# Antibody substitutions against a Burkholderiales lysozyme inhibitor

The target is a Burkholderiales protein of the membrane-bound lysozyme-inhibitor of c-type lysozyme family.

Target sequence: MKASLISAACLAVAAPFATAQNKPATKPAAPAAEVTLVCEAVYLPARTTWTRTVGIAYDKKRVRAVQIDGVPVYTFAIQETMILTAVDNERIQIDTAAQTWSSDFRGQATAQGRCERQ

Starting antibody Fv, each chain numbered sequentially: VH: QVQLVQSGAEVKKPGASVKVSCKAFGYNFIYNQIHWVRQAPGQGLEWVGWIQPVKGTTKYAQKFQGRVTMTRDTSISTAYMELSRLRSDDTAVYYCARARPPYPGIKFDVWGQGTMVTVSS VL: DIQMTQSPSSVSASVGDRVTIACRASQDIYKYLNWYQQRPGKAPQLLIYAASFLKSGVPSRFSGSGSGTDFTLTINSLQPEDFATYYCQQTFDDPFTFGGGTKLEIK

This is the structural model for those sequences.
Amino acid sequence: MKASLISAACLAVAAPFATAQNKPATKPAAPAAEVTLVCEAVYLPARTTWTRTVGIAYDKKRVRAVQIDGVPVYTFAIQETMILTAVDNERIQIDTAAQTWSSDFRGQATAQGRCERQ
Amino acid sequence: QVQLVQSGAEVKKPGASVKVSCKAFGYNFIYNQIHWVRQAPGQGLEWVGWIQPVKGTTKYAQKFQGRVTMTRDTSISTAYMELSRLRSDDTAVYYCARARPPYPGIKFDVWGQGTMVTVSS
Amino acid sequence: DIQMTQSPSSVSASVGDRVTIACRASQDIYKYLNWYQQRPGKAPQLLIYAASFLKSGVPSRFSGSGSGTDFTLTINSLQPEDFATYYCQQTFDDPFTFGGGTKLEIK
Repeated sequence: MKASLISAACLAVAAPFATAQNKPATKPAAPAAEVTLVCEAVYLPARTTWTRTVGIAYDKKRVRAVQIDGVPVYTFAIQETMILTAVDNERIQIDTAAQTWSSDFRGQATAQGRCERQ
Repeated sequence: QVQLVQSGAEVKKPGASVKVSCKAFGYNFIYNQIHWVRQAPGQGLEWVGWIQPVKGTTKYAQKFQGRVTMTRDTSISTAYMELSRLRSDDTAVYYCARARPPYPGIKFDVWGQGTMVTVSS
Repeated sequence: DIQMTQSPSSVSASVGDRVTIACRASQDIYKYLNWYQQRPGKAPQLLIYAASFLKSGVPSRFSGSGSGTDFTLTINSLQPEDFATYYCQQTFDDPFTFGGGTKLEIK
């Protein structure tokens, strides 16, 4: 059962206006999150639900830092309201406006979920 | 280093309750589930349930529904399992284990040392 | 509930031997299968997750294979520290049930 194609294609196609945010050379490793999204992600094929947490720190209205389950991610892309990143072989897409999570573990497990801002 | 440290052994009489603690070190406690697994003497492993510390959401094996309560105190990175109305066949070592987010399934990568609970008259 | 059947329940082997342990699920669990090693008096330790992925630090003489309902743990070139009890566990659906265990003893 492979539902990952749409999510992967969206990540790749979004490149023209994505903004990669590099960390400054002297900044702390992981600034505290200003916004936390708590997402209830349903994974297939097992239909298991996991609570996933997204920490977002802003500089004015620009995303400066991202954490997934408390782990800083240093490579992420921003496309409008979308955060695109990856952790431990899971490709992750978070829509901060729609408050949704989608992700894909190398085609072996896929997740969809809704998030709640804390 | 990532570590789970459990409370000490307990001896209880039938009908009593026991509350076992599991303190987490070396990682951010709220981002991973804590699962509880027990092992009666000379027997195999039995899954009891889990708690997700962020919201305190729990899921229990049906066998324990109504007798087990899992809680946490995020300020001290500690999970608890309370089992009530104890019977002699609840005598077991109770383990806590950290479960990492899904990578086809649940990865129980760190276990506590176990807490022996003995229920005897 | 998903039942997990391990075979054999015990095996007697010598250092240097190759040992295989089977685990069978009562329904399709895809690759949602973990293997654990438990030494006497100690907590279980994860060896393999997702049927075939070695946990970091586990020696390469351990390997896992299978999908669906039939899974195998293989230990190549058995070492003295490998004499222990081995458990499989399905992680597809709760309750996340374990196999009955396979005790690996010195011949």

All structures and binding effects here are computed predictions, not measurements.

## Variant 1

In the starting design, the first reference, heavy K55 forms a salt bridge with target E116. Could heavy K55R boost binding?

Result: No, predicted binding stays about level, and the reference stands. Arginine keeps the bridge and adds packing against target V38, apparently to little benefit.

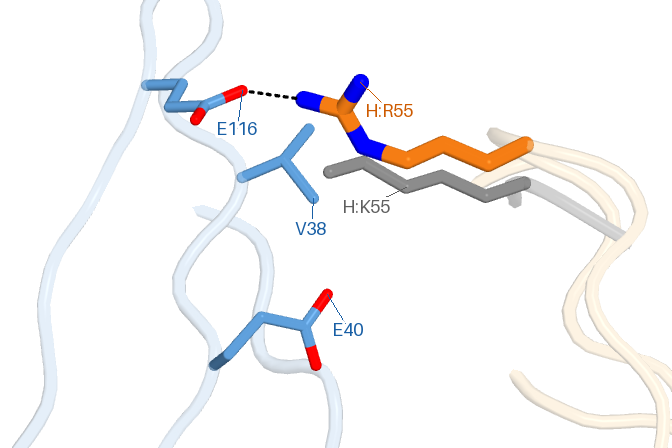
Heavy K55R near target V38, E40 and E116, with the old side chain gray, the new one orange and target residues blue. Only one of the repeated predictions is pictured each time, with dashes for its possible hydrogen bonds; the text goes by what most predictions agree on, which may be fewer bonds.

## Variant 2

Heavy Q33, heavy P102 and light Y30 rest against target W50, Y43 and P45, respectively. How does heavy Q33M/P102I with light Y30I affect complex formation?

Result: Complex formation is predicted to be strongly disfavoured. The antibody cannot be placed reliably, so contacts offer no explanation.

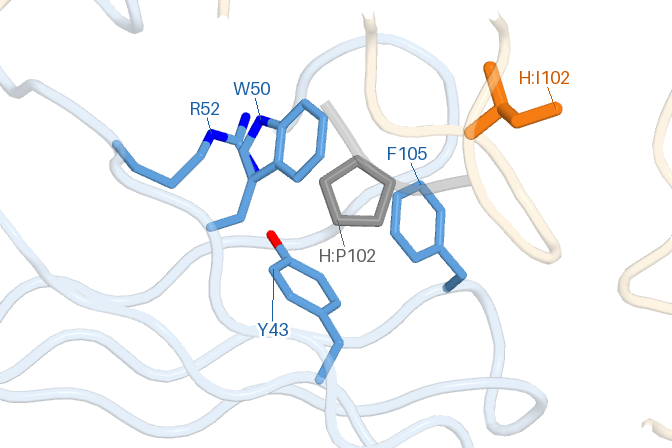
Heavy P102I with target Y43, W50, R52 and F105.

## Variant 3

Heavy V54 touches target V38, heavy K55 pairs with target E116, and heavy Y103 lies against target F105. Does heavy V54T/K55I/Y103D strengthen the antibody's hold?

Result: Yes, predicted binding is far stronger, and this variant becomes the reference. Threonine meets target T51, isoleucine grazes target V38 and E40, and aspartate stays against target F105. Heavy Q33 gains a hydrogen bond to the target T49 backbone, while heavy I106 and light F96 reach target T48. Better seating along this strand may outweigh the lost salt bridge, though no single substitution can take the credit.

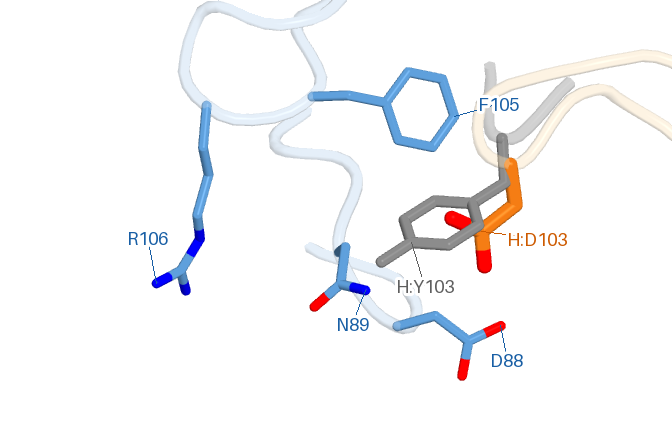
Heavy Y103D with target D88, N89, F105 and R106.

## Variant 4

Heavy T54 contacts target T51, heavy D103 meets target F105, and light Y32 covers target P45 and A46. Could heavy T54L/D103Y with light Y32T raise affinity?

Result: No, predicted affinity falls sharply. Leucine only brushes target V38 and T53, tyrosine lies against target Y43, A46 and A109, and light T32 has no stable partner. The antibody shifts and loses its hydrogen bonds to the target T49 and T51 backbone. New contacts, including a salt bridge from heavy K107 to target D88, apparently cannot compensate.

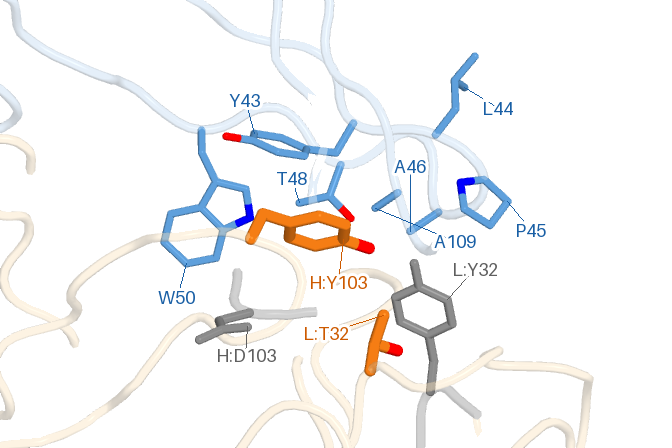
Heavy D103Y and light Y32T with target Y43, P45, A46 and A109.

## Variant 5

Heavy Q52 touches target T51 and hydrogen-bonds to its backbone. What does heavy Q52N do to complex formation?

Result: The complex is predicted to be much less favourable. Asparagine still touches and hydrogen-bonds to target T51, but no longer to its backbone. One methylene shorter, it probably lacks the reach.

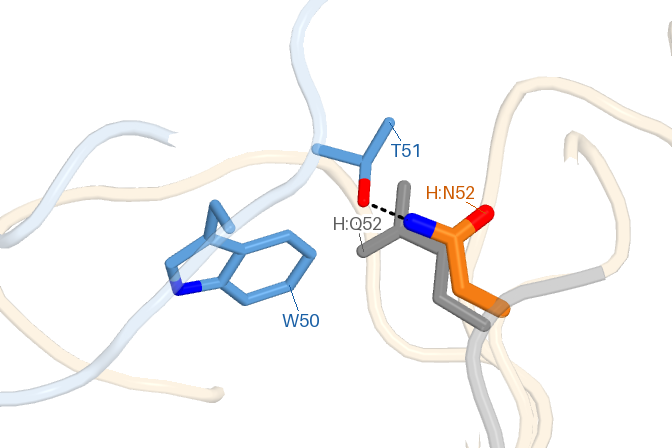
Heavy Q52N with target W50 and T51.

## Variant 6

Heavy T54 sits against target T51. Does heavy T54S tighten binding?

Result: No, modelled binding is far weaker. Serine hardly reaches target T51, and heavy Q52 loses its bond to that residue's backbone. Threonine's methyl group may supply packing that steadies the loop.

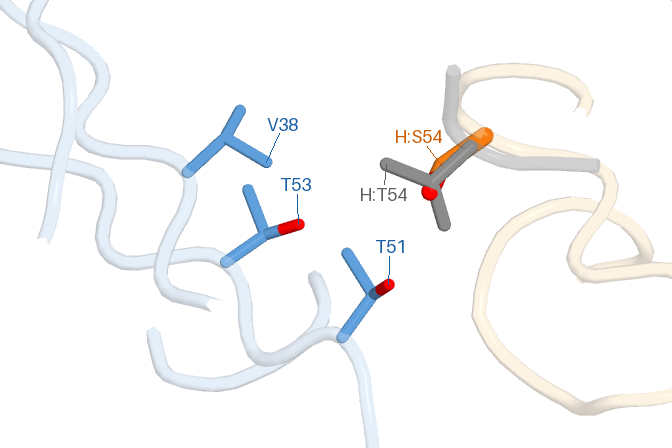
Heavy T54S with target V38, T51 and T53.

## Variant 7

Heavy Y31 lies across target T53, D69 and G70, heavy W50 grazes target T49, and light F92 covers target P45 and A46. Could heavy Y31D/W50Y with light F92D boost binding?

Result: No, predicted binding drops steeply, with no dependable arrangement to inspect. Two aspartates replacing aromatic rings plausibly cost packing, and heavy D31 might repel target D69.

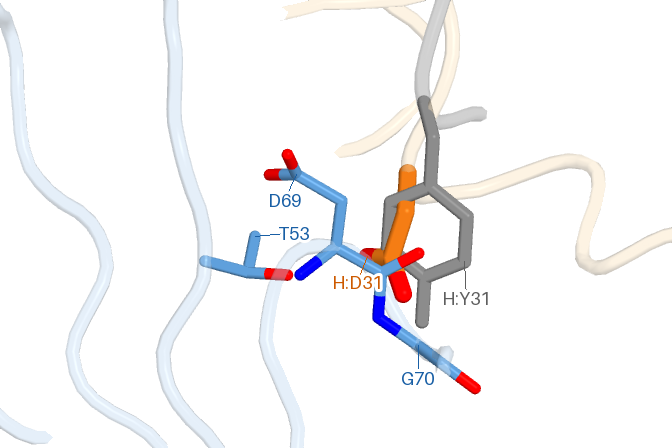
Heavy Y31D with target T53, D69 and G70.

## Variant 8

Heavy D103 leans on target F105. How does complex formation respond to heavy D103G?

Result: It is predicted to be strongly disfavoured. Glycine only skims target Y43, F105 and A109. Heavy R100 gains a salt bridge with target D88, but the bonds to the target T49 and T51 backbone disappear, as does heavy T54's packing. Glycine may loosen CDR-H3 enough to unsettle neighbouring loops.

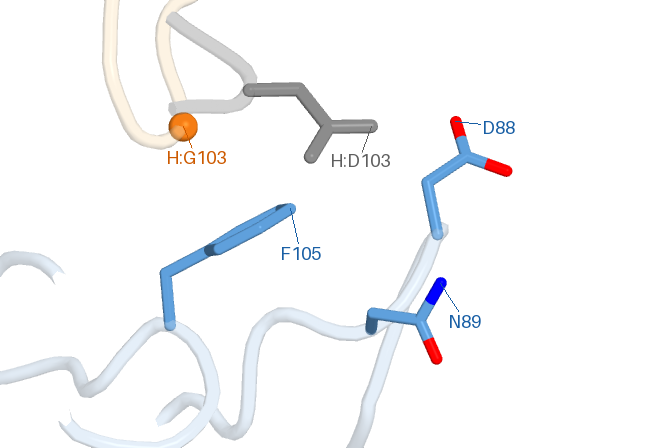
Heavy D103G with target D88, N89 and F105.

## Variant 9

Heavy Q52 bonds to the target T51 backbone, heavy A99 brushes target W50, and light D93 has no lasting contact. Does heavy Q52N/A99G with light D93E strengthen the hold?

Result: No, the predicted hold is far weaker. Asparagine again misses the backbone, the other two positions gain no contacts, and heavy I106 leaves target T48. Variant 5 suggests that heavy Q52N could suffice to explain the loss.

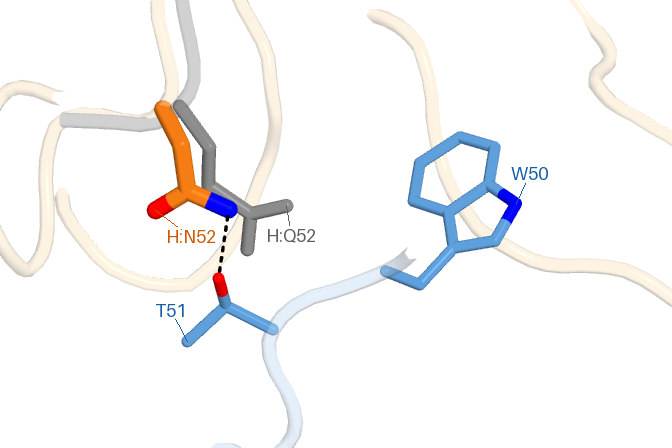
Heavy Q52N beside target W50 and T51.

## Variant 10

Heavy Y31 contacts target T53, D69 and G70, heavy Q52 bonds to target T51, and heavy P102 meets target Y43 and W50. Could heavy Y31L/Q52D/P102L improve affinity?

Result: No, computed affinity is far lower. Three contact points change together and no trustworthy binding geometry emerges, leaving the cause unresolved.

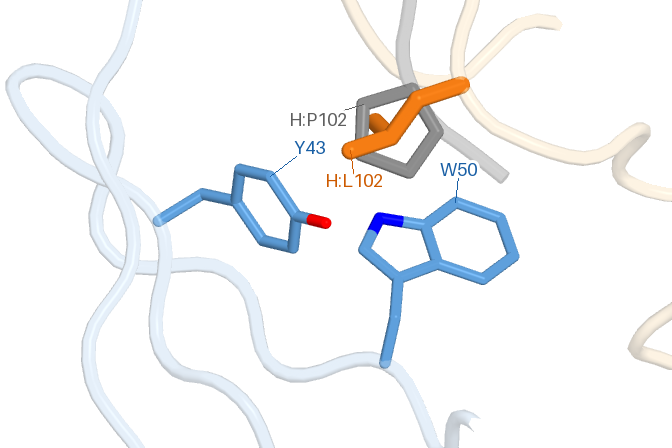
Heavy P102L with target Y43 and W50.

## Variant 11

Heavy A99 grazes target W50, light Y30 touches target P45, and light Y32 spans target P45 and A46. What does heavy A99G with light Y30S/Y32V do to complex formation?

Result: It is predicted to be disfavoured. Glycine still grazes target W50, which heavy Q52 now touches. Serine retains target P45, but valine reaches only target A46. The smaller side chains probably cover this loop less well.

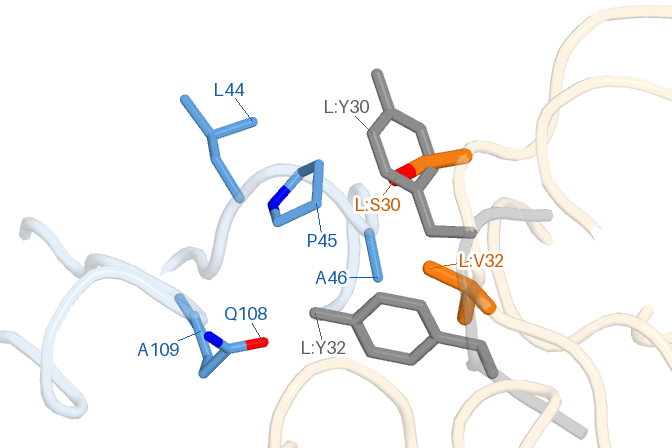
Light Y30S/Y32V with target L44, P45 and A46.

## Variant 12

Heavy T54 rests on target T51. Does heavy T54H strengthen binding?

Result: No, binding is expected to weaken greatly. Histidine instead packs against and hydrogen-bonds to target T53, and heavy R100 pairs with target D88, but heavy Q52 loses its backbone bond. The larger ring may displace CDR-H2 along the strand.

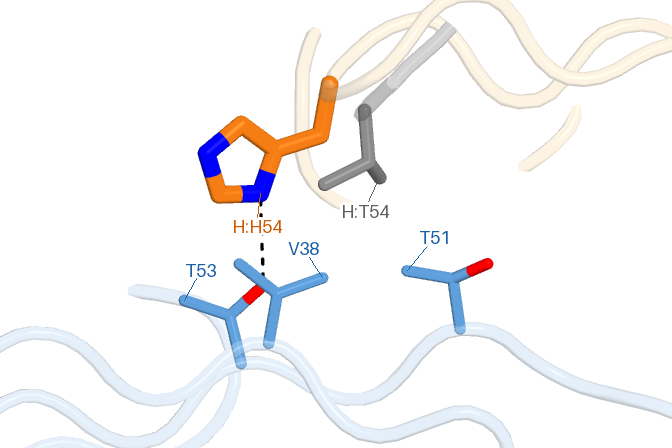
Heavy T54H with target V38, T51 and T53.

## Variant 13

Heavy Y31 covers target T53, D69 and G70. Could heavy Y31F boost binding?

Result: No, predicted binding is about the same, so the reference keeps tyrosine. Phenylalanine makes the same contacts, suggesting that the hydroxyl contributes little.

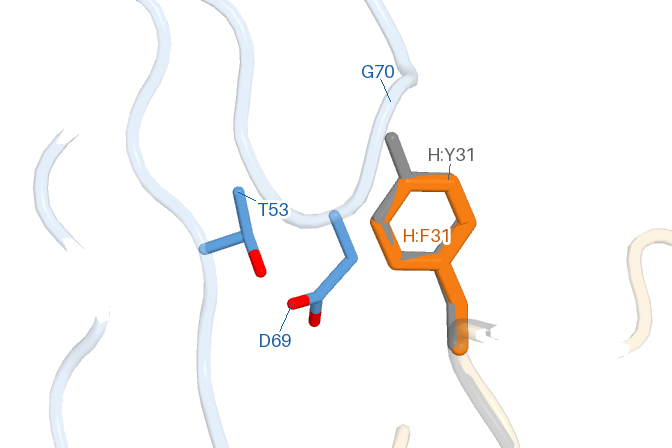
Heavy Y31F with target T53, D69 and G70.

## Variant 14

Heavy R100 skims target W50, heavy P101 packs against it, and heavy D103 contacts target F105. How does heavy R100K/P101R/D103L affect complex formation?

Result: Complex formation is predicted to be favoured, and this variant becomes the reference. Lysine still skims target W50. Arginine packs there and forms a salt bridge with target D88, while leucine contacts target Y43, E90 and F105. Added packing and a better charge match to these acidic residues may outweigh two costs: arginine approaches the positive target R52, and heavy Q52 loses its backbone bond. The individual contributions remain unknown.

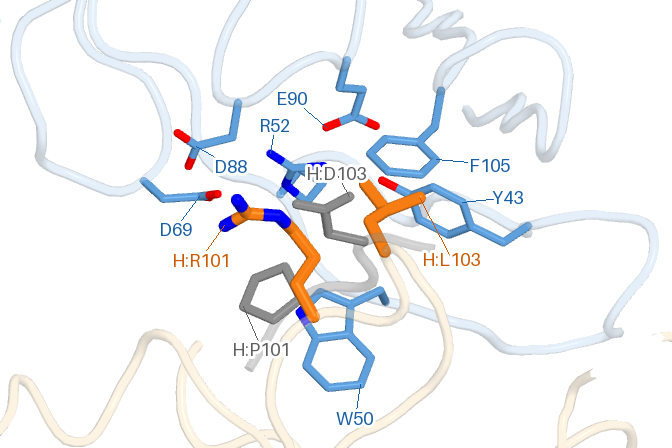
Heavy P101R/D103L with target W50, R52, D88, E90 and F105.

## Variant 15

Light F53 makes no persistent contact with the target. Does light F53T strengthen the antibody's hold?

Result: Yes, predicted binding strengthens, and this variant becomes the reference. Heavy Q52 regains its bond to the target T51 backbone and touches target W50, while heavy W50 meets target T49. Heavy L103 leaves target Y43, and light F96 leaves target T48. Threonine itself has no stable target partner, so direct contacts do not explain the gain.

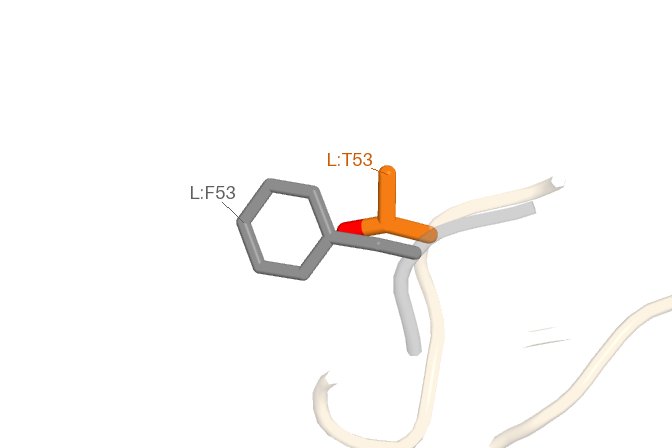
Light F53T, with no target residue near enough to draw.

## The best design

Variant 15 ranks highest, with predicted binding far better than the start. It carries heavy V54T/K55I/R100K/P101R/Y103L and light F53T.

Final sequence: VH: QVQLVQSGAEVKKPGASVKVSCKAFGYNFIYNQIHWVRQAPGQGLEWVGWIQPTIGTTKYAQKFQGRVTMTRDTSISTAYMELSRLRSDDTAVYYCARAKRPLPGIKFDVWGQGTMVTVSS VL: DIQMTQSPSSVSASVGDRVTIACRASQDIYKYLNWYQQRPGKAPQLLIYAASTLKSGVPSRFSGSGSGTDFTLTINSLQPEDFATYYCQQTFDDPFTFGGGTKLEIK

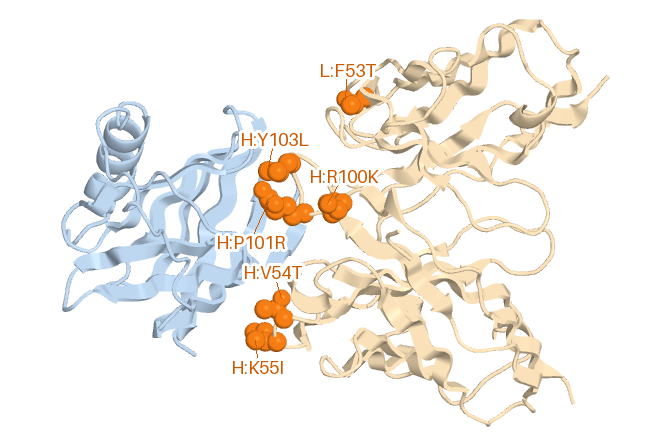
The whole final complex, with the target pale blue, the antibody pale orange and side chains that differ from the start as orange spheres.

## What this target wants from a binder

The predictions favour a close fit along the target strand from T48 to T53. Heavy Q33 and Q52 hydrogen-bond to its backbone and join heavy A99, R101, P102 and I106 around target W50. Heavy position 52 prefers glutamine's reach to asparagine's, and heavy position 54 prefers small, branched threonine to serine or histidine.

In CDR-H3, the favoured combination puts positive heavy R101 beside target D88 and E90, and hydrophobic heavy L103 against target F105. Aspartate also serves at heavy position 103, whereas glycine fares poorly.

Aromatic rings appear to suit the target's loops: tyrosine or phenylalanine at heavy position 31 against target D69 and G70, and light Y30, Y32 and F92 around target P45 and A46. The predictions discourage replacing these rings or heavy P102, although that evidence comes only from combined substitutions. They also discourage counting on a new salt bridge to rescue a poorer fit along the strand.